# Reading a Nanobody Interface: A Case Study on a *Prevotella* Thioredoxin

The target is thioredoxin from *Prevotella* sp. P3-122, possibly one domain of it.

Target sequence: MALVMQAQRVEVRYFHGKQRCITCRSIEKCAKEVLDESFASWQKNKKIGMKVIDFSTEQGKPVAADHKVSFSSLFIVKIDKNGKETRTDLTRQGFQYAKRNPAEFKKIVKEEITKALK

Starting nanobody: QVQLVESGGGLVQAGGSLRLSCAASGATDRVLFITWFRQAPGKEREFVAAVLAFADITTYLPSVKGRFTISRDNAKNTVYLQMSSLKPEDTAVYYCGGITTSGTLKASSYDYWGQGTQVTVSS

Predicted starting complex, target first:
């Protein structure tokens, strides 16, 4: 059950399949670290959360179809007071940086979450 | 702004091997996956194998798994498809495609295409 504390919130959505590669795990790890290190109070007040969706499950399949993905993907989702979603896709940057240069990926994730909070 | 050029096709007897190359040029840092597809006469273009740019993930069509190997040389921006134990049913034009964002591994999700290279497997 989602808690509504303000009209707007941010949700970090990470999608993965049955197989979990090192790079895929690095993407998830970096996203969690950014939330814990830079947005802890926002998580406590439920304005920012993270969802991990396994699209190999019956529960995850419809969510993945709605996002039109079938491989590991990361989105920063801004949800406005009317429930309208603005999705920023960081999948390419995740595969490009999360394993090789995690500091750069975490910087990108932090910047995009900050923009979404505006 | 991404160009993909396939090479390495040809005529080969059943049980034989071929190595296909897909050379990428231009704004290649925008490409998430480079993927091999194939199209037999009268059929839809079908997924064969994919490799993630900058990653160690590969995925295969079940009927080619264990016979085909996809690999990437990042220094050359080239993706290879090593085909072994070839069968007449593998006869097709082989295309490489490039996808730049998240999506599905269906042809409709791909932004860039090569011109194709013919592979013919005789019995």
């Amino acid at each position: 059950m989602a808690l509504v504390m303000q009209a707007q919130r941010v949700e970090v959505r990470y999608f993965h399949g049955k197989q979990r590669c090192i790079t895929c795990r690095s993407i998830e790890k970096c996203a969690k670290e950014v939330l814990d290190e830079s947005f802890a109070s926002w998580q406590k007040n439920k304005k920012i959360g993270m969802k991990v969706i396994d699209f190999s499950t019956e529960q995850g399949k419809p969510v993945a179809a709605d996002h039109k993905v079938s491989f590991s993907s990361l989105f920063i989702v801004k949800i406005d007071k009317n429930g309208k979603e603005t999705r920023t896709d960081l999948t390419r940057q995740g595969f490009q940086y999360a394993k090789r240069n995690p500091a750069e990926f975490k910087k990108i994730v932090k910047e995009e979450i900050t923009k979404a909070l505006k | 702004q991404v160009q993909l050029v396939e090479s390495g096709g040809g005529l080969v007897q059943a049980g034989g091997s071929l190595r296909l190359s897909c050379a990428a040029s231009g704004a290649t840092d925008r490409v998430l996956f480079i993927t091999w597809f194939r199209q037999a006469p009268g059929k839809e273009r079908e997924f064969v194998a994919a490799v993630l740019a900058f990653a160690d993930i590969t995925t295969y069509l079940p009927s080619v798994k264990g016979r085909f190997t996809i690999s990437r040389d990042n220094a050359k921006n080239t993706v290879y498809l090593q085909m072994s134990s070839l069968k007449p049913e593998d006869t097709a034009v082989y295309y490489c495609g490039g996808i730049t964002t998240s999506g599905t591994l269906k042809a409709s999700s791909y932004d860039y295409w090569g011109q194709g290279t013919q592979v013919t497997v005789s019995s």

Both the structures and the binding effects described here are computed, the effects by scoring interfaces that a model generated; nothing was measured.

## Step 1: I57V + T104F

Binder residues are numbered sequentially along the chain. I57, in CDR2, rests against C21 of the target. T104, in CDR3, only grazes the target's K68 and S70. One change trims an aliphatic side chain slightly; the other swaps a small polar one for an aromatic ring.

The pair is predicted to bind far more tightly than the starting design, and both changes are carried forward as the current lead. V57 now lies against target F71. F104 lies against S70 and F71, and its backbone hydrogen-bonds to S70. The whole pose shifts, and the backbones of R30 and V31 gain hydrogen bonds to target R92. The new ring probably suits the apolar surface of F71, but the two changes are not separated.

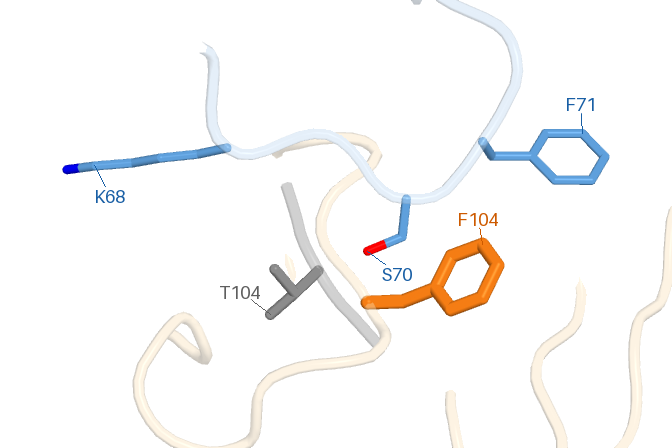
Close-up of T104F near target K68, S70 and F71, with the old side chain gray, the new one orange and the target's residues blue. Only one of the repeated predictions is pictured each time, with dashes for its possible hydrogen bonds; the text counts only contacts that most of the models share.

## Step 2: L32F + L105G

In the current lead, L32 of CDR1 sits against target R92. L105 of CDR3 lies against S70 and hydrogen-bonds to it through its backbone. The changes enlarge the first side chain and remove the second.

This variant ranks far worse than the current lead, which stays. The model no longer settles on a reliable placement, so there are no new contacts to compare. Glycine leaves nothing to cover S70, which may contribute, but the larger ring at 32 could equally be to blame.

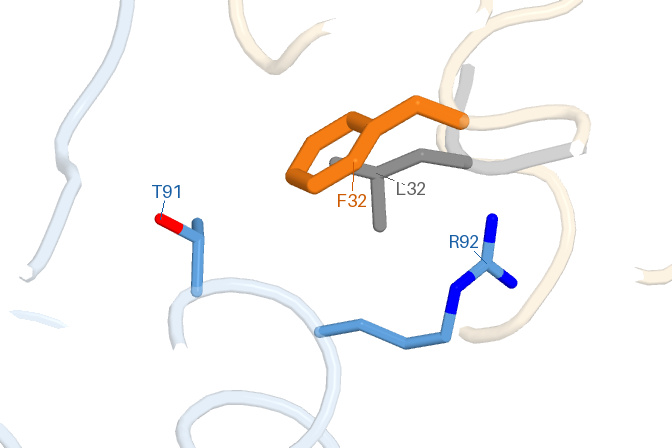
Close-up of L32F, with target T91 and R92.

## Step 3: R30S + F54Y + G103W

R30, in CDR1, hydrogen-bonds to target R92 through its backbone. F54, in CDR2, lies against F95 and Q96. G103, in CDR3, makes only slight contact with K68, V69 and S70. The changes shorten a charged residue, add a hydroxyl to a ring and place a large aromatic side chain where there was none.

The predicted effect is close to neutral, and the current lead is kept. W103 now covers K68 and V69, Y54 keeps its neighbors, and S102 gains hydrogen bonds to S70. Against that, the backbone bonds from R30 and V31 to R92 disappear, as does one from T58 to Q19. The gains and losses may roughly cancel.

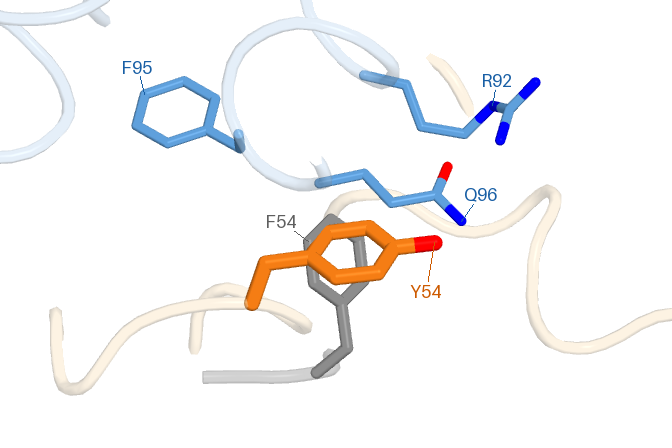
Close-up of F54Y, with target R92, F95 and Q96.

## Step 4: L32R + L52R + F54L

Here L32 rests against target R92, L52 of CDR2 against F95, and F54 against F95 and Q96. Two leucines become arginines, and the aromatic ring becomes a leucine.

The trio is expected to hurt badly, and the current lead stands. No dependable pose emerges. A likely contributor is charge: an arginine at 32 would meet the target's own arginine, and one at 52 would set a charge against the ring of F95. The loss of the ring at 54 cannot be ruled out as a cause.

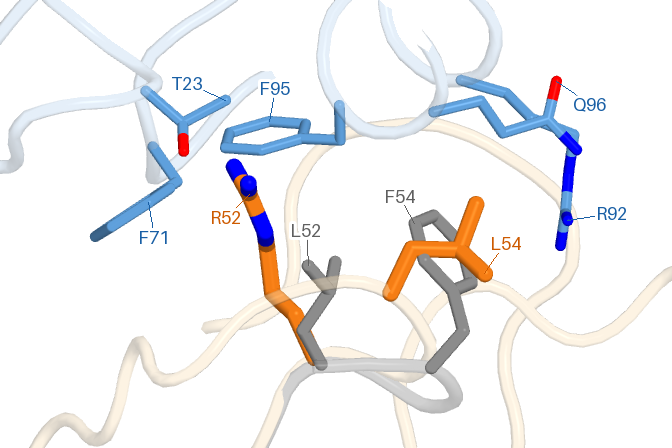
Close-up of L52R and F54L laid onto the earlier pose, with target T23, F71, R92, F95 and Q96.

## Step 5: F54L + G103I

F54 again covers target F95 and Q96, while G103 hardly meets K68, V69 and S70. The first change gives up an aromatic ring; the second adds a branched aliphatic side chain.

Against the current lead, this pair is predicted to bind far more weakly, so neither change is kept. The modelled interface loses its definition. Leucine cannot offer F95 a ring-to-ring contact, which may matter, though the isoleucine might be responsible instead.

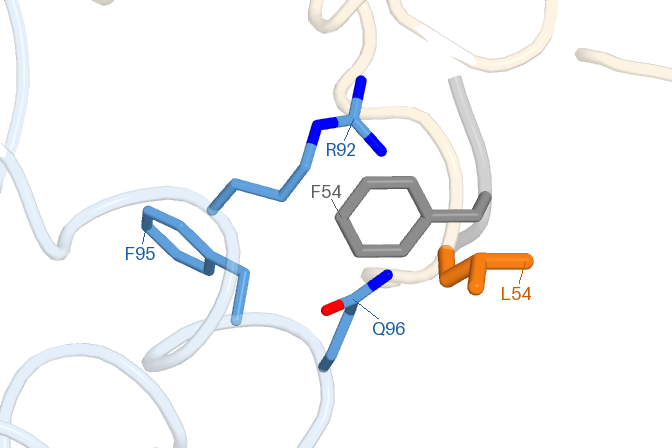
Close-up of F54L laid onto the earlier pose, with target R92, F95 and Q96.

## Step 6: R30Q + L105Y

R30 hydrogen-bonds to target R92 through its backbone, and L105 does the same to S70 while also lying against it. The changes remove a positive charge and replace an aliphatic side chain with a larger aromatic one.

The variant ranks worse, and the current lead remains. Y105 still covers S70 but without the backbone bond. Q30 only brushes R92, and V31 loses its backbone bond to the same residue. These lost hydrogen bonds plausibly account for the drop, without showing which change matters more.

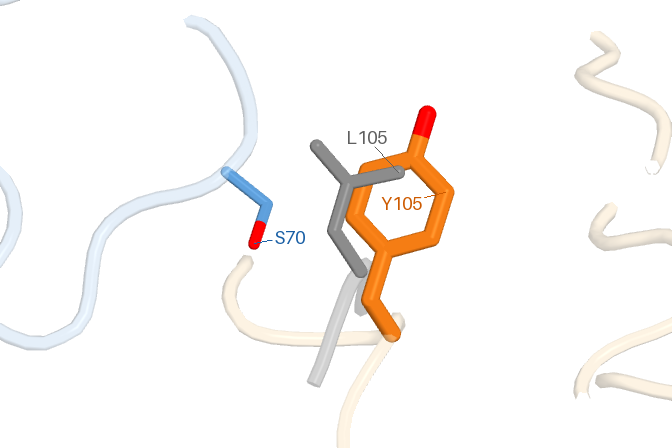
Close-up of L105Y, with target S70.

## Step 7: L52N + G103L + F104L

L52 lies against target F95, G103 has little contact with K68, V69 and S70, and F104 covers S70 and F71 with a backbone hydrogen bond to S70. The changes put a polar side chain at 52 and leucines at 103 and 104.

Little net change is predicted, and the current lead is retained. N52 still touches F95, L103 reaches K68, and L104 keeps F71 and the backbone bond. L32 gains F95, and S102 gains a backbone bond to S70, but D29, R30 and V31 all lose theirs to R92. Leucine's apolar bulk seems an adequate stand-in for the ring at 104, at least in this combination.

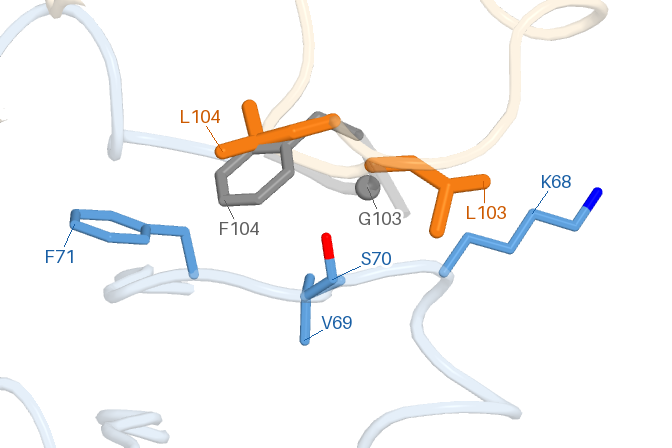
Close-up of F104L and G103L, with target K68, V69, S70 and F71.

## Step 8: R30Y + V31Q

These CDR1 neighbors both hydrogen-bond to target R92 through their backbones. One becomes aromatic, the other polar.

The predicted effect is strongly negative, so the current lead is unchanged. The placement becomes unreliable. Since the original bonds come from the backbone, the side-chain swaps do not directly explain the result; a disturbed loop is one possibility.

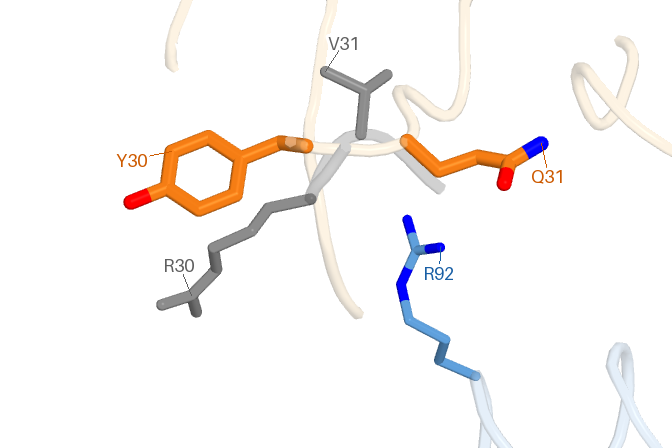
Close-up of R30Y and V31Q laid onto the earlier pose, with target R92.

## Step 9: V31I + G103S

V31 offers target R92 a backbone hydrogen bond, and G103 sits lightly beside K68, V69 and S70. Both changes are small: one extra carbon at 31 and a short hydroxyl side chain at 103.

Despite their size, they are predicted to weaken binding greatly, and the current lead holds. The model finds no pose it can trust, and the earlier contacts do not explain why such modest changes should cost so much.

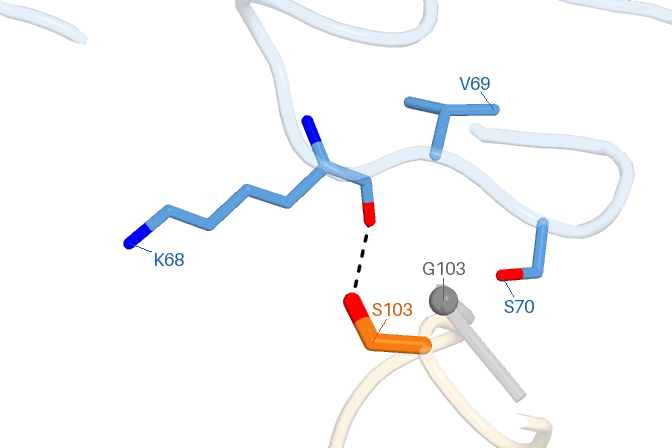
Close-up of G103S, with target K68, V69 and S70.

## Step 10: A53L + F54Y + G103W

A53, in CDR2, has no steady contact with the target. F54 covers F95 and Q96, and G103 barely meets K68, V69 and S70. The tyrosine and tryptophan from Step 3 return, now with a larger aliphatic residue at 53 and with R30 left in place.

This combination ranks better, and all three changes join the current lead. Y54 keeps F95 and Q96 and adds a hydrogen bond to Q96. W103 covers K68 and V69, L52 reaches F71, L32 reaches F95, and the side chain of S102 bonds to the backbone of S70. The backbone bonds from R30 and V31 to R92 are lost, as is T58's to Q19. Broader apolar contact probably outweighs them. L53 still touches nothing steadily, so its share is unclear.

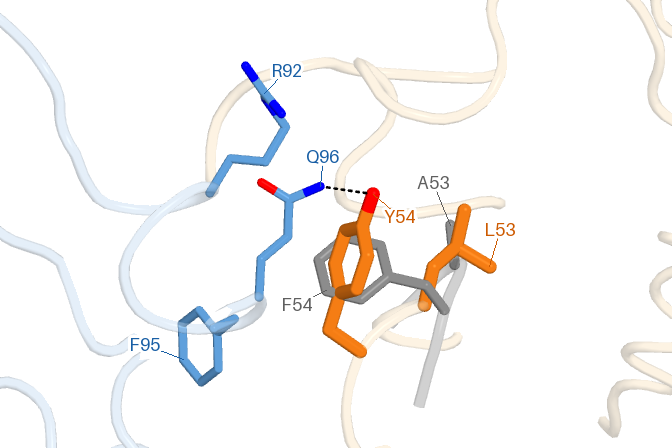
Close-up of F54Y and A53L, with target R92, F95 and Q96.

## Step 11: L52F + Y54W + F104V

In the new lead, L52 lies against target F71 and F95, Y54 covers F95 and hydrogen-bonds to Q96, and F104 rests on S70. The changes enlarge both CDR2 side chains and shrink the one in CDR3.

The result ranks far worse, leaving the current lead in place. No firm pose is recovered. Two larger rings may crowd the surface around F95, though the loss of the ring at 104 is an alternative.

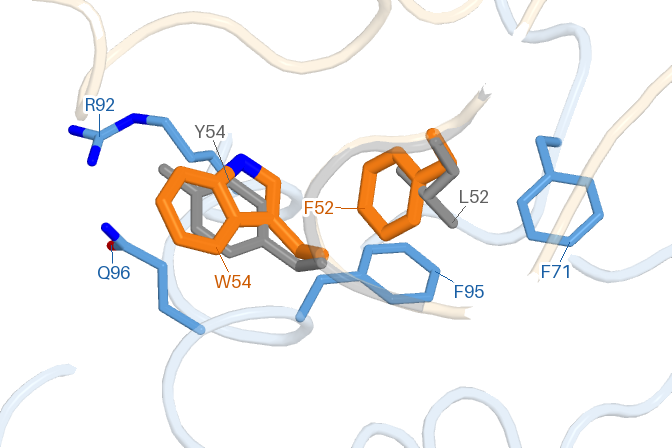
Close-up of Y54W and L52F laid onto the earlier pose, with target F71, R92, F95 and Q96.

## Step 12: L52S + S102G

L52 covers target F71 and F95. S102, in CDR3, hydrogen-bonds to S70 through both backbone and side chain, bonds to S73 and touches F71. Both side chains are cut back, one to a small polar group and the other to nothing.

Binding is predicted to be far weaker, and the current lead is kept. The interface is no longer confidently modelled. Glycine has no side chain with which to replace serine's hydrogen bonds, a likely cost alongside the lost apolar cover at 52.

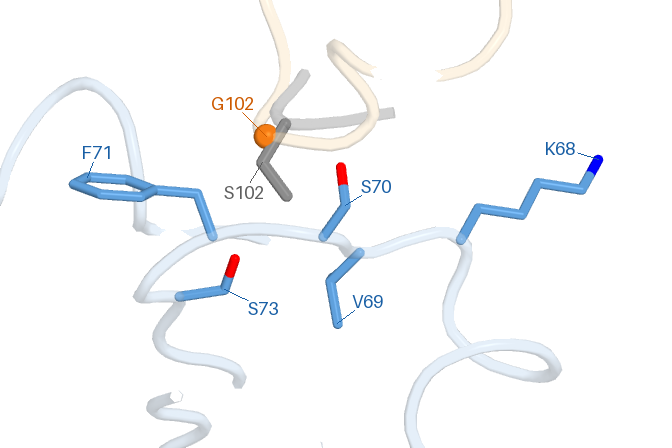
Close-up of S102G, with target K68, V69, S70, F71 and S73.

## Step 13: Y54T + S102D

Y54 meets target F95 and Q96, and S102 holds S70 and S73 while touching F71. The first change replaces a ring with a small polar side chain; the second introduces a negative charge.

The pair is expected to hurt severely, so the current lead continues. Its pose cannot be relied on. Threonine is too small to replace the tyrosine's aromatic contact, but the new charge at 102 may contribute as well.

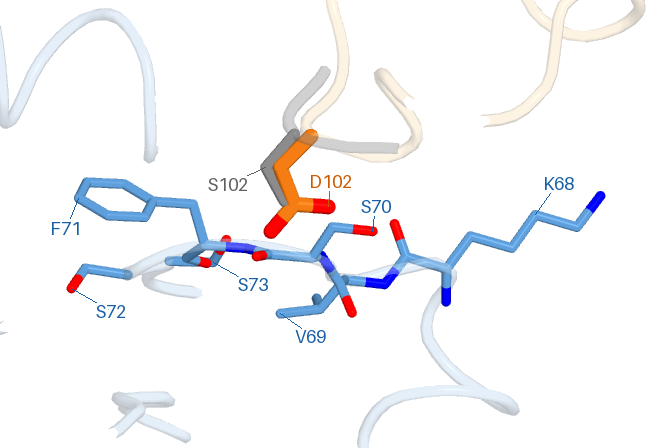
Close-up of S102D laid onto the earlier pose, with target K68, V69, S70, F71, S72 and S73.

## Step 14: L52F + Y54W + F104Y

The CDR2 pair from Step 11 returns, again replacing the residues that cover target F71, F95 and Q96. This time F104, resting on S70, keeps its ring and gains a hydroxyl.

Once more the variant ranks far worse, and the current lead stays. The placement is again uncertain. Because the outcome persists with an aromatic residue at 104, suspicion falls on the bulkier CDR2 pair, without proving it.

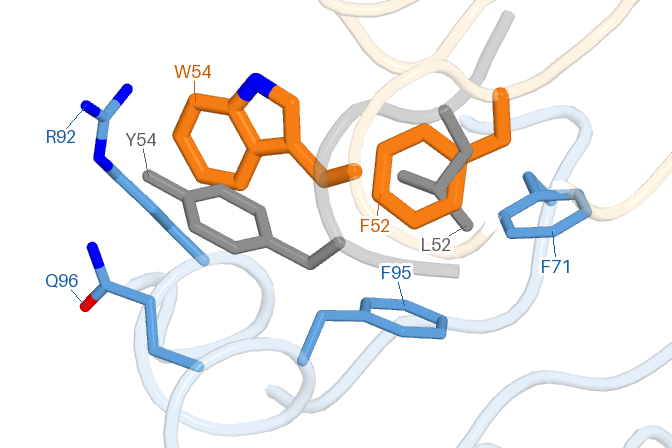
Close-up of Y54W and L52F, with target F71, R92, F95 and Q96.

## Step 15: D29A + L52T + Y54R

D29, in CDR1, lightly touches target R92 and Q96. L52 covers F71 and F95, and Y54 covers F95 and bonds to Q96. The changes remove a negative charge, shorten an apolar side chain and replace a ring with a positive charge.

A large loss of binding is predicted, and the current lead is untouched. The model gives no dependable interface. Taking away an acid and adding an arginine near the target's R92 probably makes the charges less favorable, though the smaller residue at 52 may also matter.

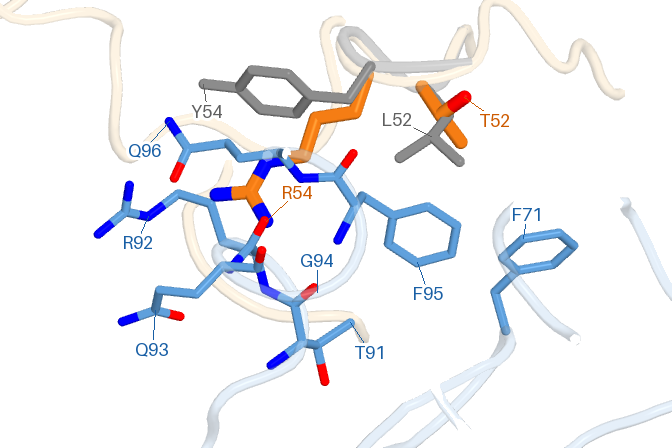
Close-up of Y54R and L52T laid onto the earlier pose, with target F71, T91, R92, Q93, G94, F95 and Q96.

## Step 16: R30P + L32I + F33G

All three lie in CDR1. R30 only skims target R92, L32 rests against F95, and F33 against F71. The changes bring in a rigid proline, a branched isomer of leucine and a glycine.

The trio ranks far worse, so the current lead stands. Its pose is poorly defined. Glycine removes the ring facing F71, a plausible loss, but proline could also reshape the loop.

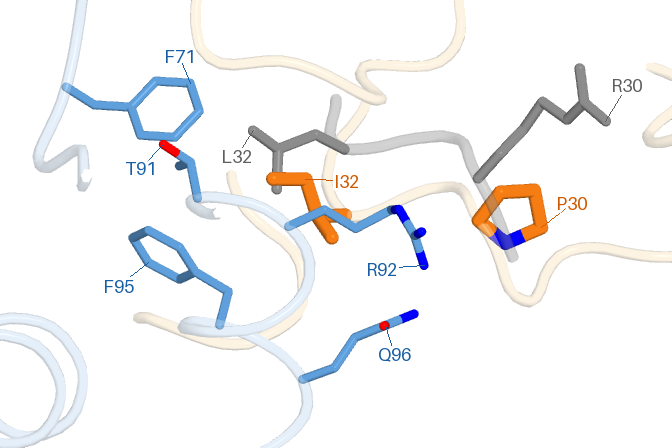
Close-up of L32I and R30P, with target F71, T91, R92, F95 and Q96.

## The final design

The best design overall is the lead from Step 10, carrying I57V, A53L, F54Y, G103W and T104F. It is predicted to bind far more tightly than the starting nanobody.

Final nanobody: QVQLVESGGGLVQAGGSLRLSCAASGATDRVLFITWFRQAPGKEREFVAAVLLYADVTTYLPSVKGRFTISRDNAKNTVYLQMSSLKPEDTAVYYCGGITTSWFLKASSYDYWGQGTQVTVSS

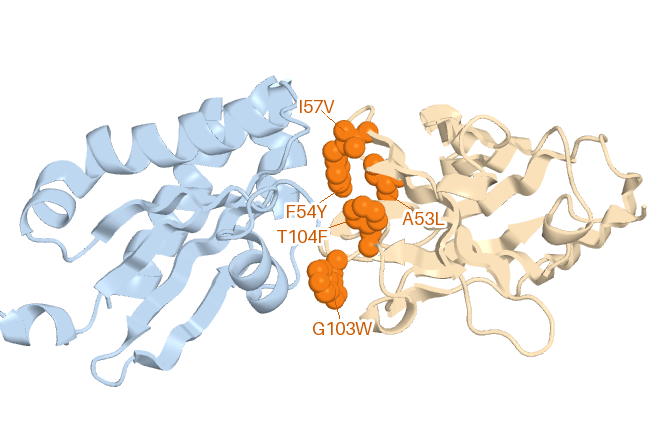
The whole final complex, with the target pale blue, the binder pale orange and the side chains that differ from the start shown as orange spheres.

## What this target wants from a binder

The predictions favor an apolar, partly aromatic surface set against target F71 and F95, bordered by hydrogen bonds to S70, S73 and Q96. In CDR1, L32 and F33 supply apolar cover; every replacement tried there falls in a losing combination. In CDR2, L52 and V57 do similar work, and position 54 favors a phenylalanine or tyrosine. Asparagine at 52 is tolerated in one combination, so that position is not strictly apolar.

In CDR3, S102 appears best left as a small residue that can hydrogen-bond. Position 103 accepts tryptophan or leucine over K68 and V69, while position 104 favors phenylalanine, with leucine a possible substitute.

The predictions advise against arginine at 32, 52 or 54, close to the target's R92, and against enlarging 52 and 54 together. They also urge caution at 30 and 31, where most changes accompany losses, although serine at 30 appears in a neutral combination. Nearly all these lessons come from changes made together, so they are best treated as leads for single-change tests.